# Substitutions at the interface of a nanobody designed against yeast YDL144C

Target, the uncharacterized Saccharomyces cerevisiae protein YDL144C: MSRILVIGAGGVGVITALSLWLKKESDVSLVVRSDYDRVLKHGYTIESCDYGRLEGWRPHHIYSSVEDAASAADNQGYNYIVVTTKNIIDGPVNSRVSNIIRPVLEKNKELHGPQLTTHILLVQNGIDIEKEIWAEFPREQYRYTVLSGIQLIGSTKIGSGHISQVGQDHLSCGAFDPQDAAAIQAANDFVRMYSNEGQNFVEFDPRVRYSRWKKLLYNAAINTSTALVGLDVPRCLEFGVNKKSTEIEVFHPAMREIIAIAASEGIIIEEEFITMFTEITRKKVFKPSMCVDCEKGQLMELEVILGNPIRIAKRNGVATPTLSILYNLLVLVQAKLKERKGLLKFDEKTATLVDE

Starting binder, a 121-residue nanobody (VHH): EVQLVESGGGLVKPGGSLRLSCAASGRPFSSYAAAWFRQAPGKEREFVSAISSGGSTTYADSVKGRFTISRDNAKNSLYLQMNSLRAEDTAVYYCAAKYSLTYHYGQYDYWGQGTLVTVSS

The predicted pose of the binder on its target:
Amino acid sequence: MSRILVIGAGGVGVITALSLWLKKESDVSLVVRSDYDRVLKHGYTIESCDYGRLEGWRPHHIYSSVEDAASAADNQGYNYIVVTTKNIIDGPVNSRVSNIIRPVLEKNKELHGPQLTTHILLVQNGIDIEKEIWAEFPREQYRYTVLSGIQLIGSTKIGSGHISQVGQDHLSCGAFDPQDAAAIQAANDFVRMYSNEGQNFVEFDPRVRYSRWKKLLYNAAINTSTALVGLDVPRCLEFGVNKKSTEIEVFHPAMREIIAIAASEGIIIEEEFITMFTEITRKKVFKPSMCVDCEKGQLMELEVILGNPIRIAKRNGVATPTLSILYNLLVLVQAKLKERKGLLKFDEKTATLVDE
Amino acid sequence: EVQLVESGGGLVKPGGSLRLSCAASGRPFSSYAAAWFRQAPGKEREFVSAISSGGSTTYADSVKGRFTISRDNAKNSLYLQMNSLRAEDTAVYYCAAKYSLTYHYGQYDYWGQGTLVTVSS
């Protein structure tokens, strides 16, 4: 029976833990930070379009921190670490994925040495998100695989211990290194452990980089634009000049730039997906995740969605006029959010940024 | 491994046309995504166009509508038809290839030595 640690207790993380728990093939642990005491006493209330209404639900184990999960007296080592936190690489250093997972990797190594391979599943948006893991954990010292989870789900924490899922759970899981047989096997095993007989949709993804670049068409064009203006997708499309300018002058050019960047890296995405991604939420009155994060006063996944592709574009000589405008305006929005959180200070007397 | 050799460069007047070729040898070219890059004097190398192993194409905005990438897998060859050439198209053009089953990091794995295109009155 696989021992699984889910890190992040937002809407995605709790539903991930629930799906694994319902399958009854895994020992499921969840890190629950601010809500720990509430969930310990009362469990979760979950309203799920896939899994129904649950009250008082907990996974097999809950912890108030990753450090506590790693140091638990009965910890026999985790086979999987599932990271569902937002990846804010321009945020606080302690929020870096490598720093978050390090206590578990160190404990697994202490308990089992080379006998346990740790499967790190990144259920996060963006591209190049796995590079930090490769850089921070040398293969000479650690036994691990890195897996990609692309989850399309409408799941939100609506209160302390309360989760609302209104969008069906779709998960695509694969290996970042398509030549790593252990990673491929671990991804297929996770698909089996997560699948709940038609209540959700989960599949093995043999082409992780292609899938992430393809999803980036939506994230880099639509998530970003809606976050900038605070509007749902239908309003962005209907409020455009002649009901056309948003898609013709903003969404489509941004998506074409992403396609060109991906192609400069050898990943060829079909132009038909420009129309497909423009249309899939045209009639759905809801705000994409980056827009929601911004409205909640939370930092955005700006660098993994826009920053990383723009840096690749500069290296490969791909022009990105539309993405660069979106990025630079959202950098200002991100700075505003950081200022409100006390992570950035502006000296109004000198009209300058305070260093440090 | 694959080896790539470009040909077809030369001097051409603005508004003219050229067709570049890239001959591949070694492993079957049909297993590779292929691309053209260019580097003008004093500038960084830039992406021009790519074609997948299955024939899907992508173009940089600066060349879209003027350049056409194609491949002939039976001849292990990649082509770039360049029409309506401008002075700004003057550069050394490089052929590049990436094994299509490798969706890992980074860039095209194999590169040619380049062929010079000069667009001048």

The target site comprised a largely nonpolar stretch of helix and loop from Ile259 to Ile268, together with the surfaces around Glu130, Trp134, Phe176, Arg209 and Arg315. Residues are numbered sequentially along each chain, not by an antibody scheme. All structures and binding effects were computed and would need to be confirmed by experiment. Each mutant was built on and compared with the current lead, initially the starting binder, which had no reliably modelled position on the target.

## CDR2 and the middle of CDR3

When introduced into the starting binder, Ala50Thr/Thr58Ile/Tyr105Trp left predicted binding equally poor. Two β-branched side chains in CDR2 and a larger ring in CDR3 produced no dependable placement, so no contacts could be assigned, and the starting binder was retained.

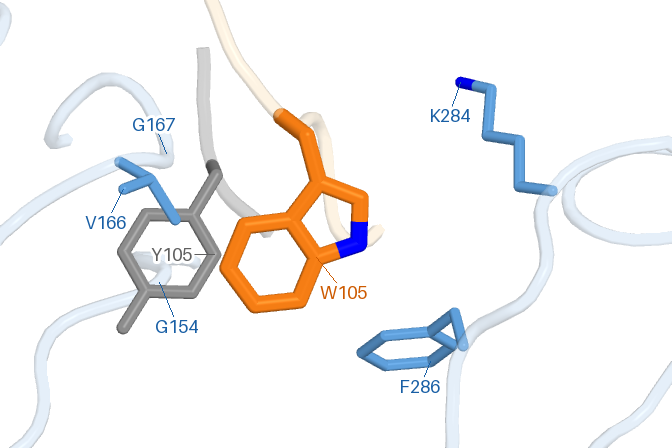
Tyr105Trp, with the old binder laid onto the new pose, showing the old side chain in gray, the new one in orange and target residues including Val166, Lys284 and Phe286 in blue. Here and below, any dashes link polar atoms that lie close in one sampled model; the text counts only contacts that most of the models share.

The binder bearing Tyr105Phe was predicted to engage the target as poorly as the current lead did. Removing the hydroxyl while preserving the ring left the binding mode unresolved, and the substitution was dropped.

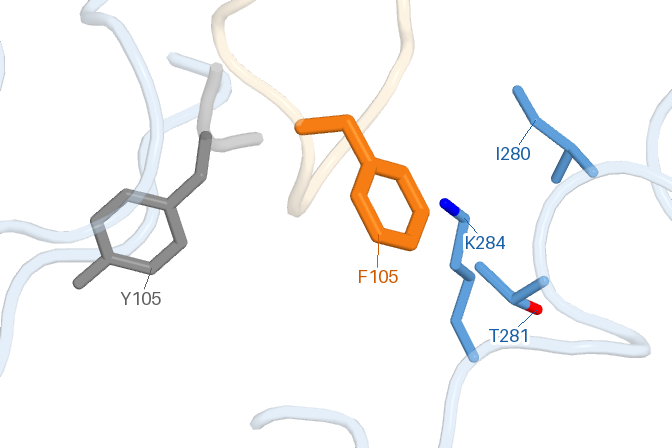
Tyr105Phe, with the old binder laid onto the new pose, beside target Ile280, Thr281 and Lys284.

Given Ser52Asn/Ser56Arg/Tyr105Trp, the mutant was expected to bind no better than the current lead. Longer polar side chains in CDR2, combined with the indole in CDR3, again gave no trustworthy orientation, and none was kept.

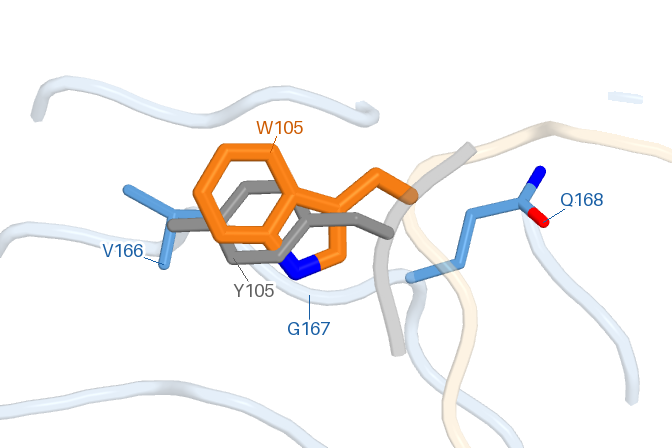
Tyr105Trp, with the old binder laid onto the new pose, beside target Val166, Gly167 and Gln168.

Introducing Thr58Tyr/Tyr105Trp had no effect on the poor predicted binding. Extra aromatic surface in both loops did not settle the binder on the target, so the starting sequence remained the current lead.

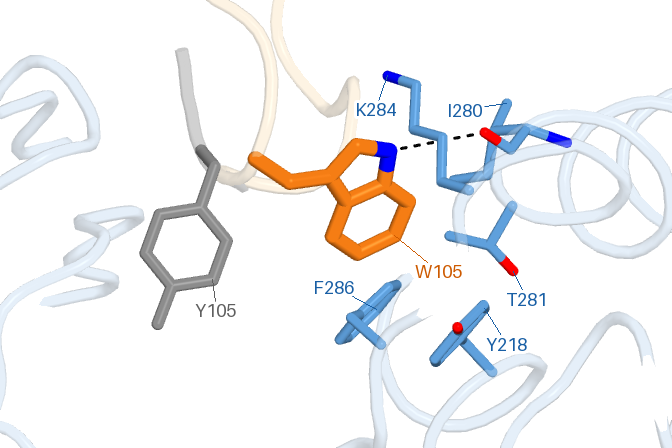
Tyr105Trp, with the old binder laid onto the new pose, near target Tyr218, Ile280, Lys284 and Phe286.

The binder bearing Thr58Val/Tyr99Asn/Gly106His was predicted to engage the target far more tightly than the current lead did. A defined complex emerged, in which binder Val58 rested against target Ile259 and Ala263, and binder His106 hydrogen-bonded to target Lys131. Binder Asn99 made no persistent contact. Valine replaces the hydroxyl of threonine with a methyl group, which plausibly suited this nonpolar patch, while histidine supplies hydrogen-bonding groups and restricts the backbone more than glycine does. None of the substitutions was tested alone, however, and the similarly nonpolar Ile58 had not helped in an earlier combination. All three were carried forward.

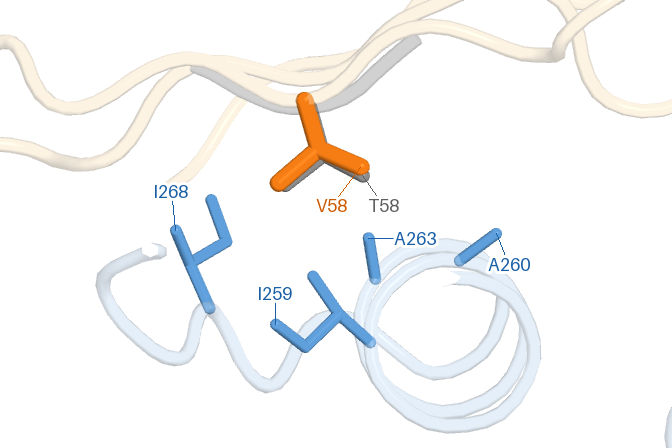
Thr58Val with target Ile259, Ala260, Ala263 and Ile268.

## CDR1 and its neighbouring loops

Given Ala33Val, the mutant was expected to surpass the current lead slightly. In CDR1, Ala33 had only grazed target Gly266, whereas Val33 lay against both Gly266 and Ile268. Binder Val58 also gained contact with target Ala260. The added methyl groups probably filled space beside the target glycine, which has no side chain to occupy it. Val33 was retained.

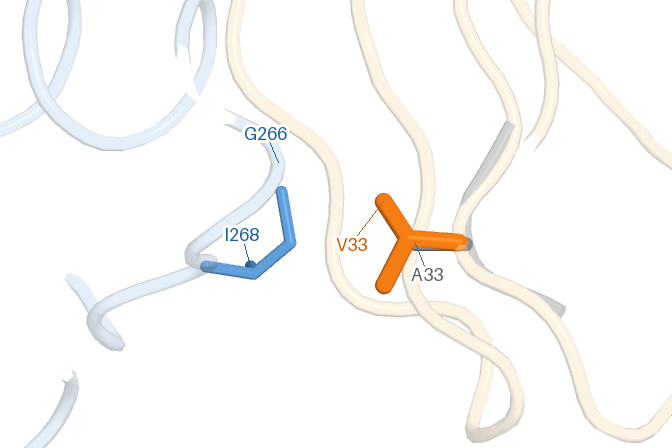
Ala33Val with target Gly266 and Ile268.

When introduced into this binder, Tyr103Arg had essentially no effect on predicted binding. The CDR3 tyrosine had hydrogen-bonded to target Glu130 and Trp134 and nestled against Phe176, Asp177, Pro178 and Arg209. Arginine instead contacted target Gln179, with side-chain and backbone hydrogen bonds, and the backbone of binder Tyr105 gained a bond to target Arg209. These polar contacts may have offset the lost aromatic packing. The current lead kept Tyr103.

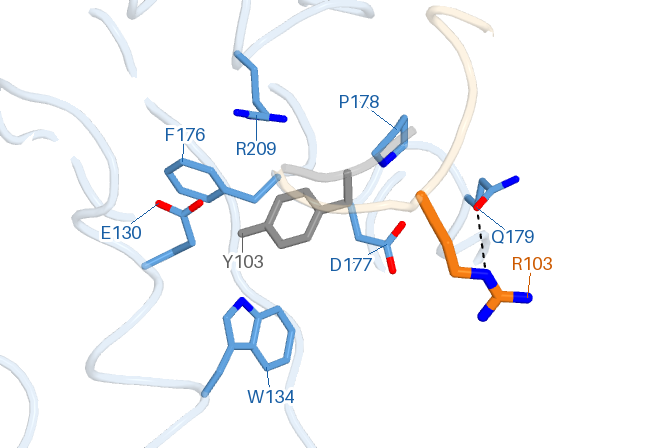
Tyr103Arg with target Glu130, Trp134, Phe176 to Gln179, and Arg209.

The binder bearing Ser56Arg was modelled to engage the target about as tightly as the current lead did. Ser56 in CDR2 had brushed target Ile268 and Glu270, while arginine lay along Glu270 and formed a salt bridge with Glu272. Binder Tyr105 and His106 gained contacts with target Arg209 and Arg315, respectively, but binder Tyr108 lost its packing against target Ser264. The salt bridge may have done little more than repay the cost of stripping water from its charges, and the substitution was not adopted.

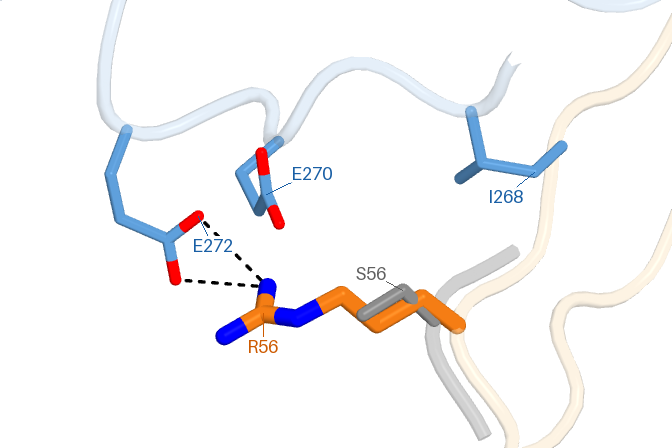
Ser56Arg with target Ile268, Glu270 and Glu272.

## CDR3 and the framework

Given His104Lys/Tyr108Trp, the mutant was expected to surpass the current lead in binding. Binder Tyr108 had hydrogen-bonded to the backbone of target Ala263 and contacted Ser264 and Gly266. Trp108 bonded instead to the backbone of target Ser264 and covered Ser264, Glu265 and Gly266. Binder residue 104 only skimmed target Arg209, whether histidine or lysine. Elsewhere, binder His106 gained packing and a hydrogen bond with target Arg315, while binder Val58 lost contact with target Ala260. The broader indole, still able to donate a hydrogen bond, seemed a plausible contributor, although the two substitutions were not separated. Both entered the current lead.

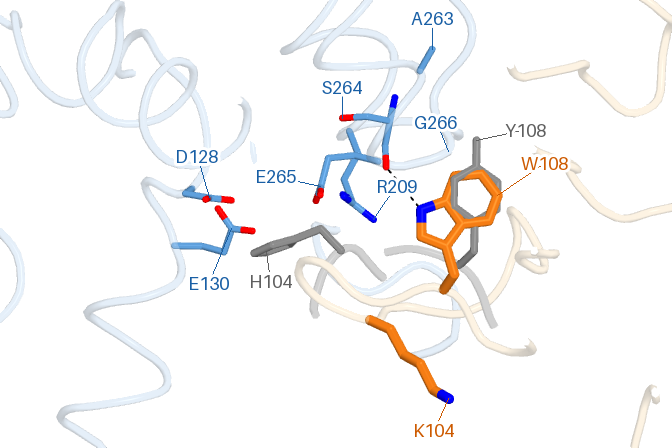
His104Lys/Tyr108Trp with target Asp128, Glu130, Arg209 and Ala263 to Gly266.

When introduced into the framework, Ala60Val left predicted binding about the same. Neither side chain made lasting contact with the target, so the added bulk apparently had nothing to engage. Binder His106 lost side-chain hydrogen bonds to target Asp128 and Arg315 and gained a backbone bond to the latter. Ala60 was kept.

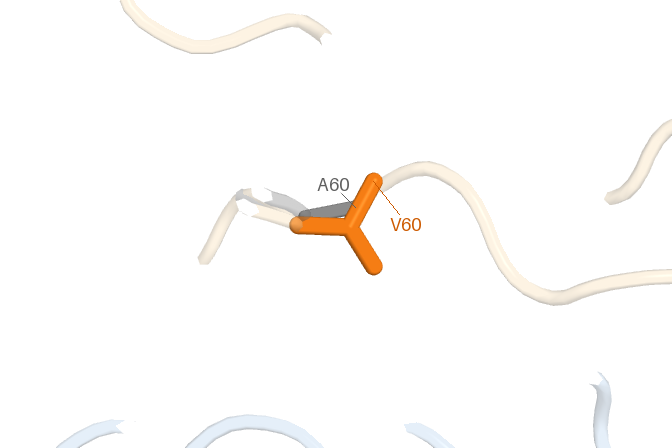
Ala60Val, with no target residue close enough to be drawn.

## Side chains across CDR2 and CDR3

The binder bearing Ser56Arg/Leu101Lys was predicted to engage the target about as tightly as the current lead did. Binder Arg56 again replaced the glancing contacts of serine with packing against target Glu270 and a salt bridge to Glu272. Binder Lys101, like leucine, scarcely reached target Pro178 and Gln179. Binder Thr102 gained contact with target Gln179, binder Tyr105 bonded to the backbone of target Lys131, and binder Lys98 no longer sat close to the like charge of target Arg209. Against this, binder Tyr103 and Tyr105 both lost hydrogen bonds to target Trp134. The changes may have cancelled, and neither substitution was retained.

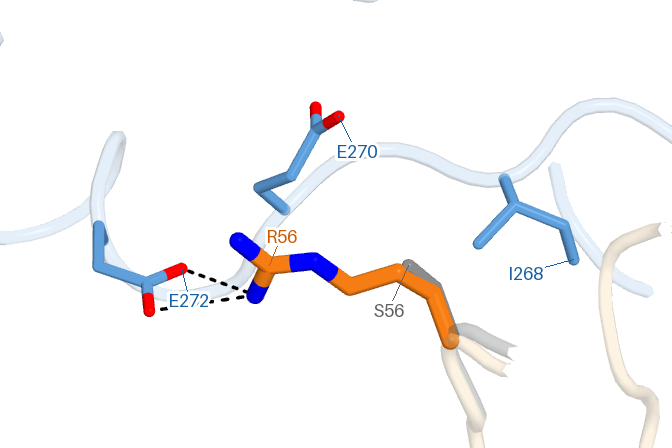
Ser56Arg in the double mutant, with target Ile268, Glu270 and Glu272.

Given Ser56Arg alone, now in the Lys104/Trp108 background, the mutant was expected roughly to equal the current lead. Arginine again made fuller contact with target Glu270 than serine had, but sat near the positive target Arg207 and formed no salt bridge. Binder Ala50 and Thr102 gained packing, whereas binder Lys64 lost its salt bridge to target Glu271, and binder Tyr103 and His106 lost bonds to target Trp134 and Lys131, respectively. The shifting partners of Arg56 suggested that it was not firmly anchored, and Ser56 stayed.

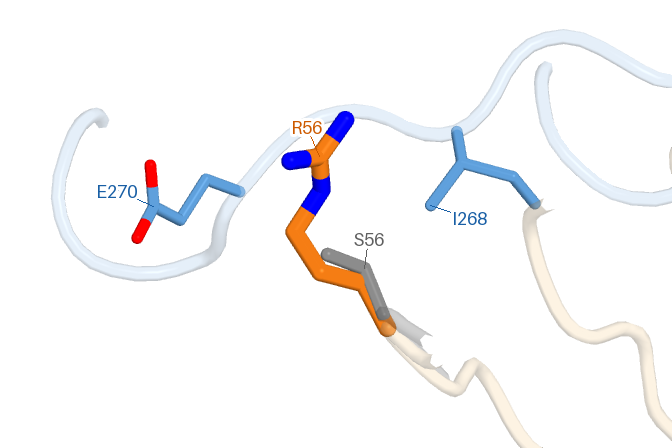
Ser56Arg with target Ile268 and Glu270.

When introduced into the current lead, Val58Trp/Tyr105Lys/His106Phe severely impaired predicted binding. The mutant could no longer be placed reliably and was discarded. Binder Val58 had fitted against target Ile259, Ala263 and Ile268, where tryptophan may have been too bulky. Binder Tyr105 had hydrogen-bonded to target Glu130 and Trp134 and lain against Lys131, which a lysine might repel. Binder His106 had bonded to target Asp128, Lys131, Glu265 and Arg315, a role unavailable to the phenylalanine ring. Any or all of these changes could have caused the loss.

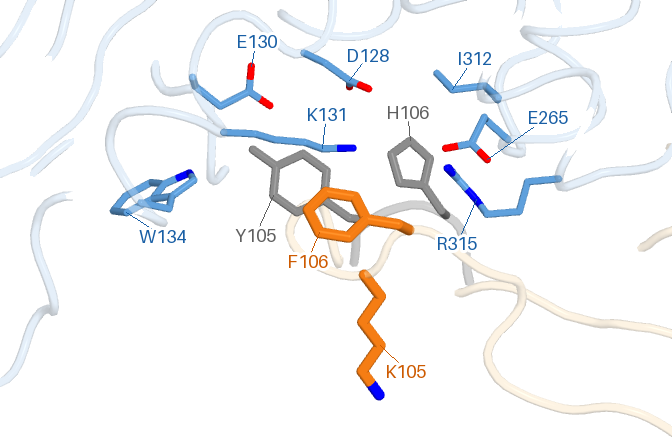
Tyr105Lys/His106Phe with target Asp128, Glu130, Lys131, Trp134, Glu265, Ile312 and Arg315.

The binder bearing Leu101Lys alone was predicted to engage the target about as tightly as the current lead did. Both side chains made only marginal contact with target Pro178 and Gln179, which probably explained the tolerance. Binder His106 lost hydrogen bonds to target Lys131 and Arg315 and its backbone bond to Glu265, and the contacts did not explain why this carried no evident cost. Leu101 was kept.

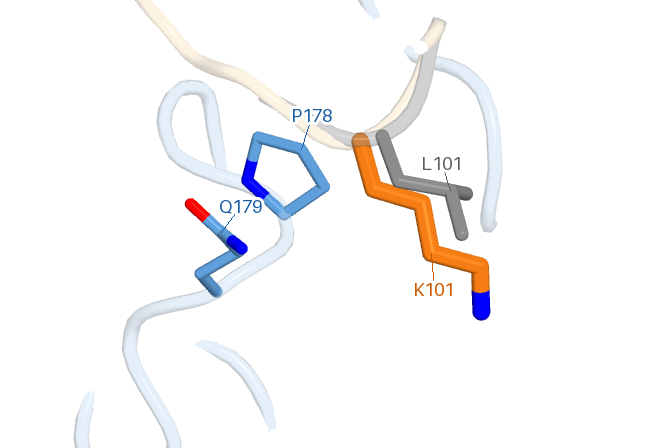
Leu101Lys with target Pro178 and Gln179.

## The interface as a whole

The best design overall carried Ala33Val/Thr58Val/Tyr99Asn/His104Lys/Gly106His/Tyr108Trp. Its interface was modelled with confidence, and its predicted binding far exceeded that of the starting binder.

Final binder: EVQLVESGGGLVKPGGSLRLSCAASGRPFSSYVAAWFRQAPGKEREFVSAISSGGSTVYADSVKGRFTISRDNAKNSLYLQMNSLRAEDTAVYYCAAKNSLTYKYHQWDYWGQGTLVTVSS

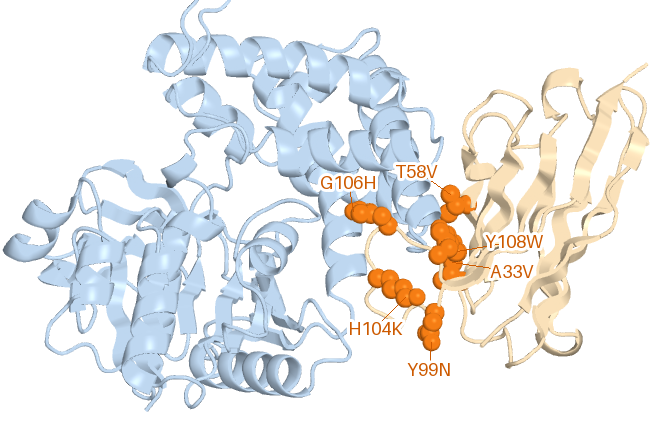
The whole final complex, with the target in pale blue, the binder in pale orange and side chains that differ from the start as orange spheres.

The predictions favored compact nonpolar side chains at binder positions 33 and 58, with valines covering target Ile259, Ala263, Gly266 and Ile268. In CDR3 they favored rings that both pack and hydrogen-bond: Tyr103 and Tyr105 at target Glu130 and Trp134, His106 among the charges around target Glu265 and Arg315, and Trp108 over target Ser264 to Gly266. The unchanged framework completed the interface, notably with binder Phe47 against target Ala263, Ser264 and Val318, and binder Lys64 paired with target Glu271.

Positive charge at binder position 56, 101 or 103 and extra bulk at position 60 were tolerated but brought no predicted gain, and changing the ring at position 105 did not rescue the starting binder. The predictions argued most strongly against combining a bulky residue at position 58 with the loss of the hydrogen-bonding rings at positions 105 and 106.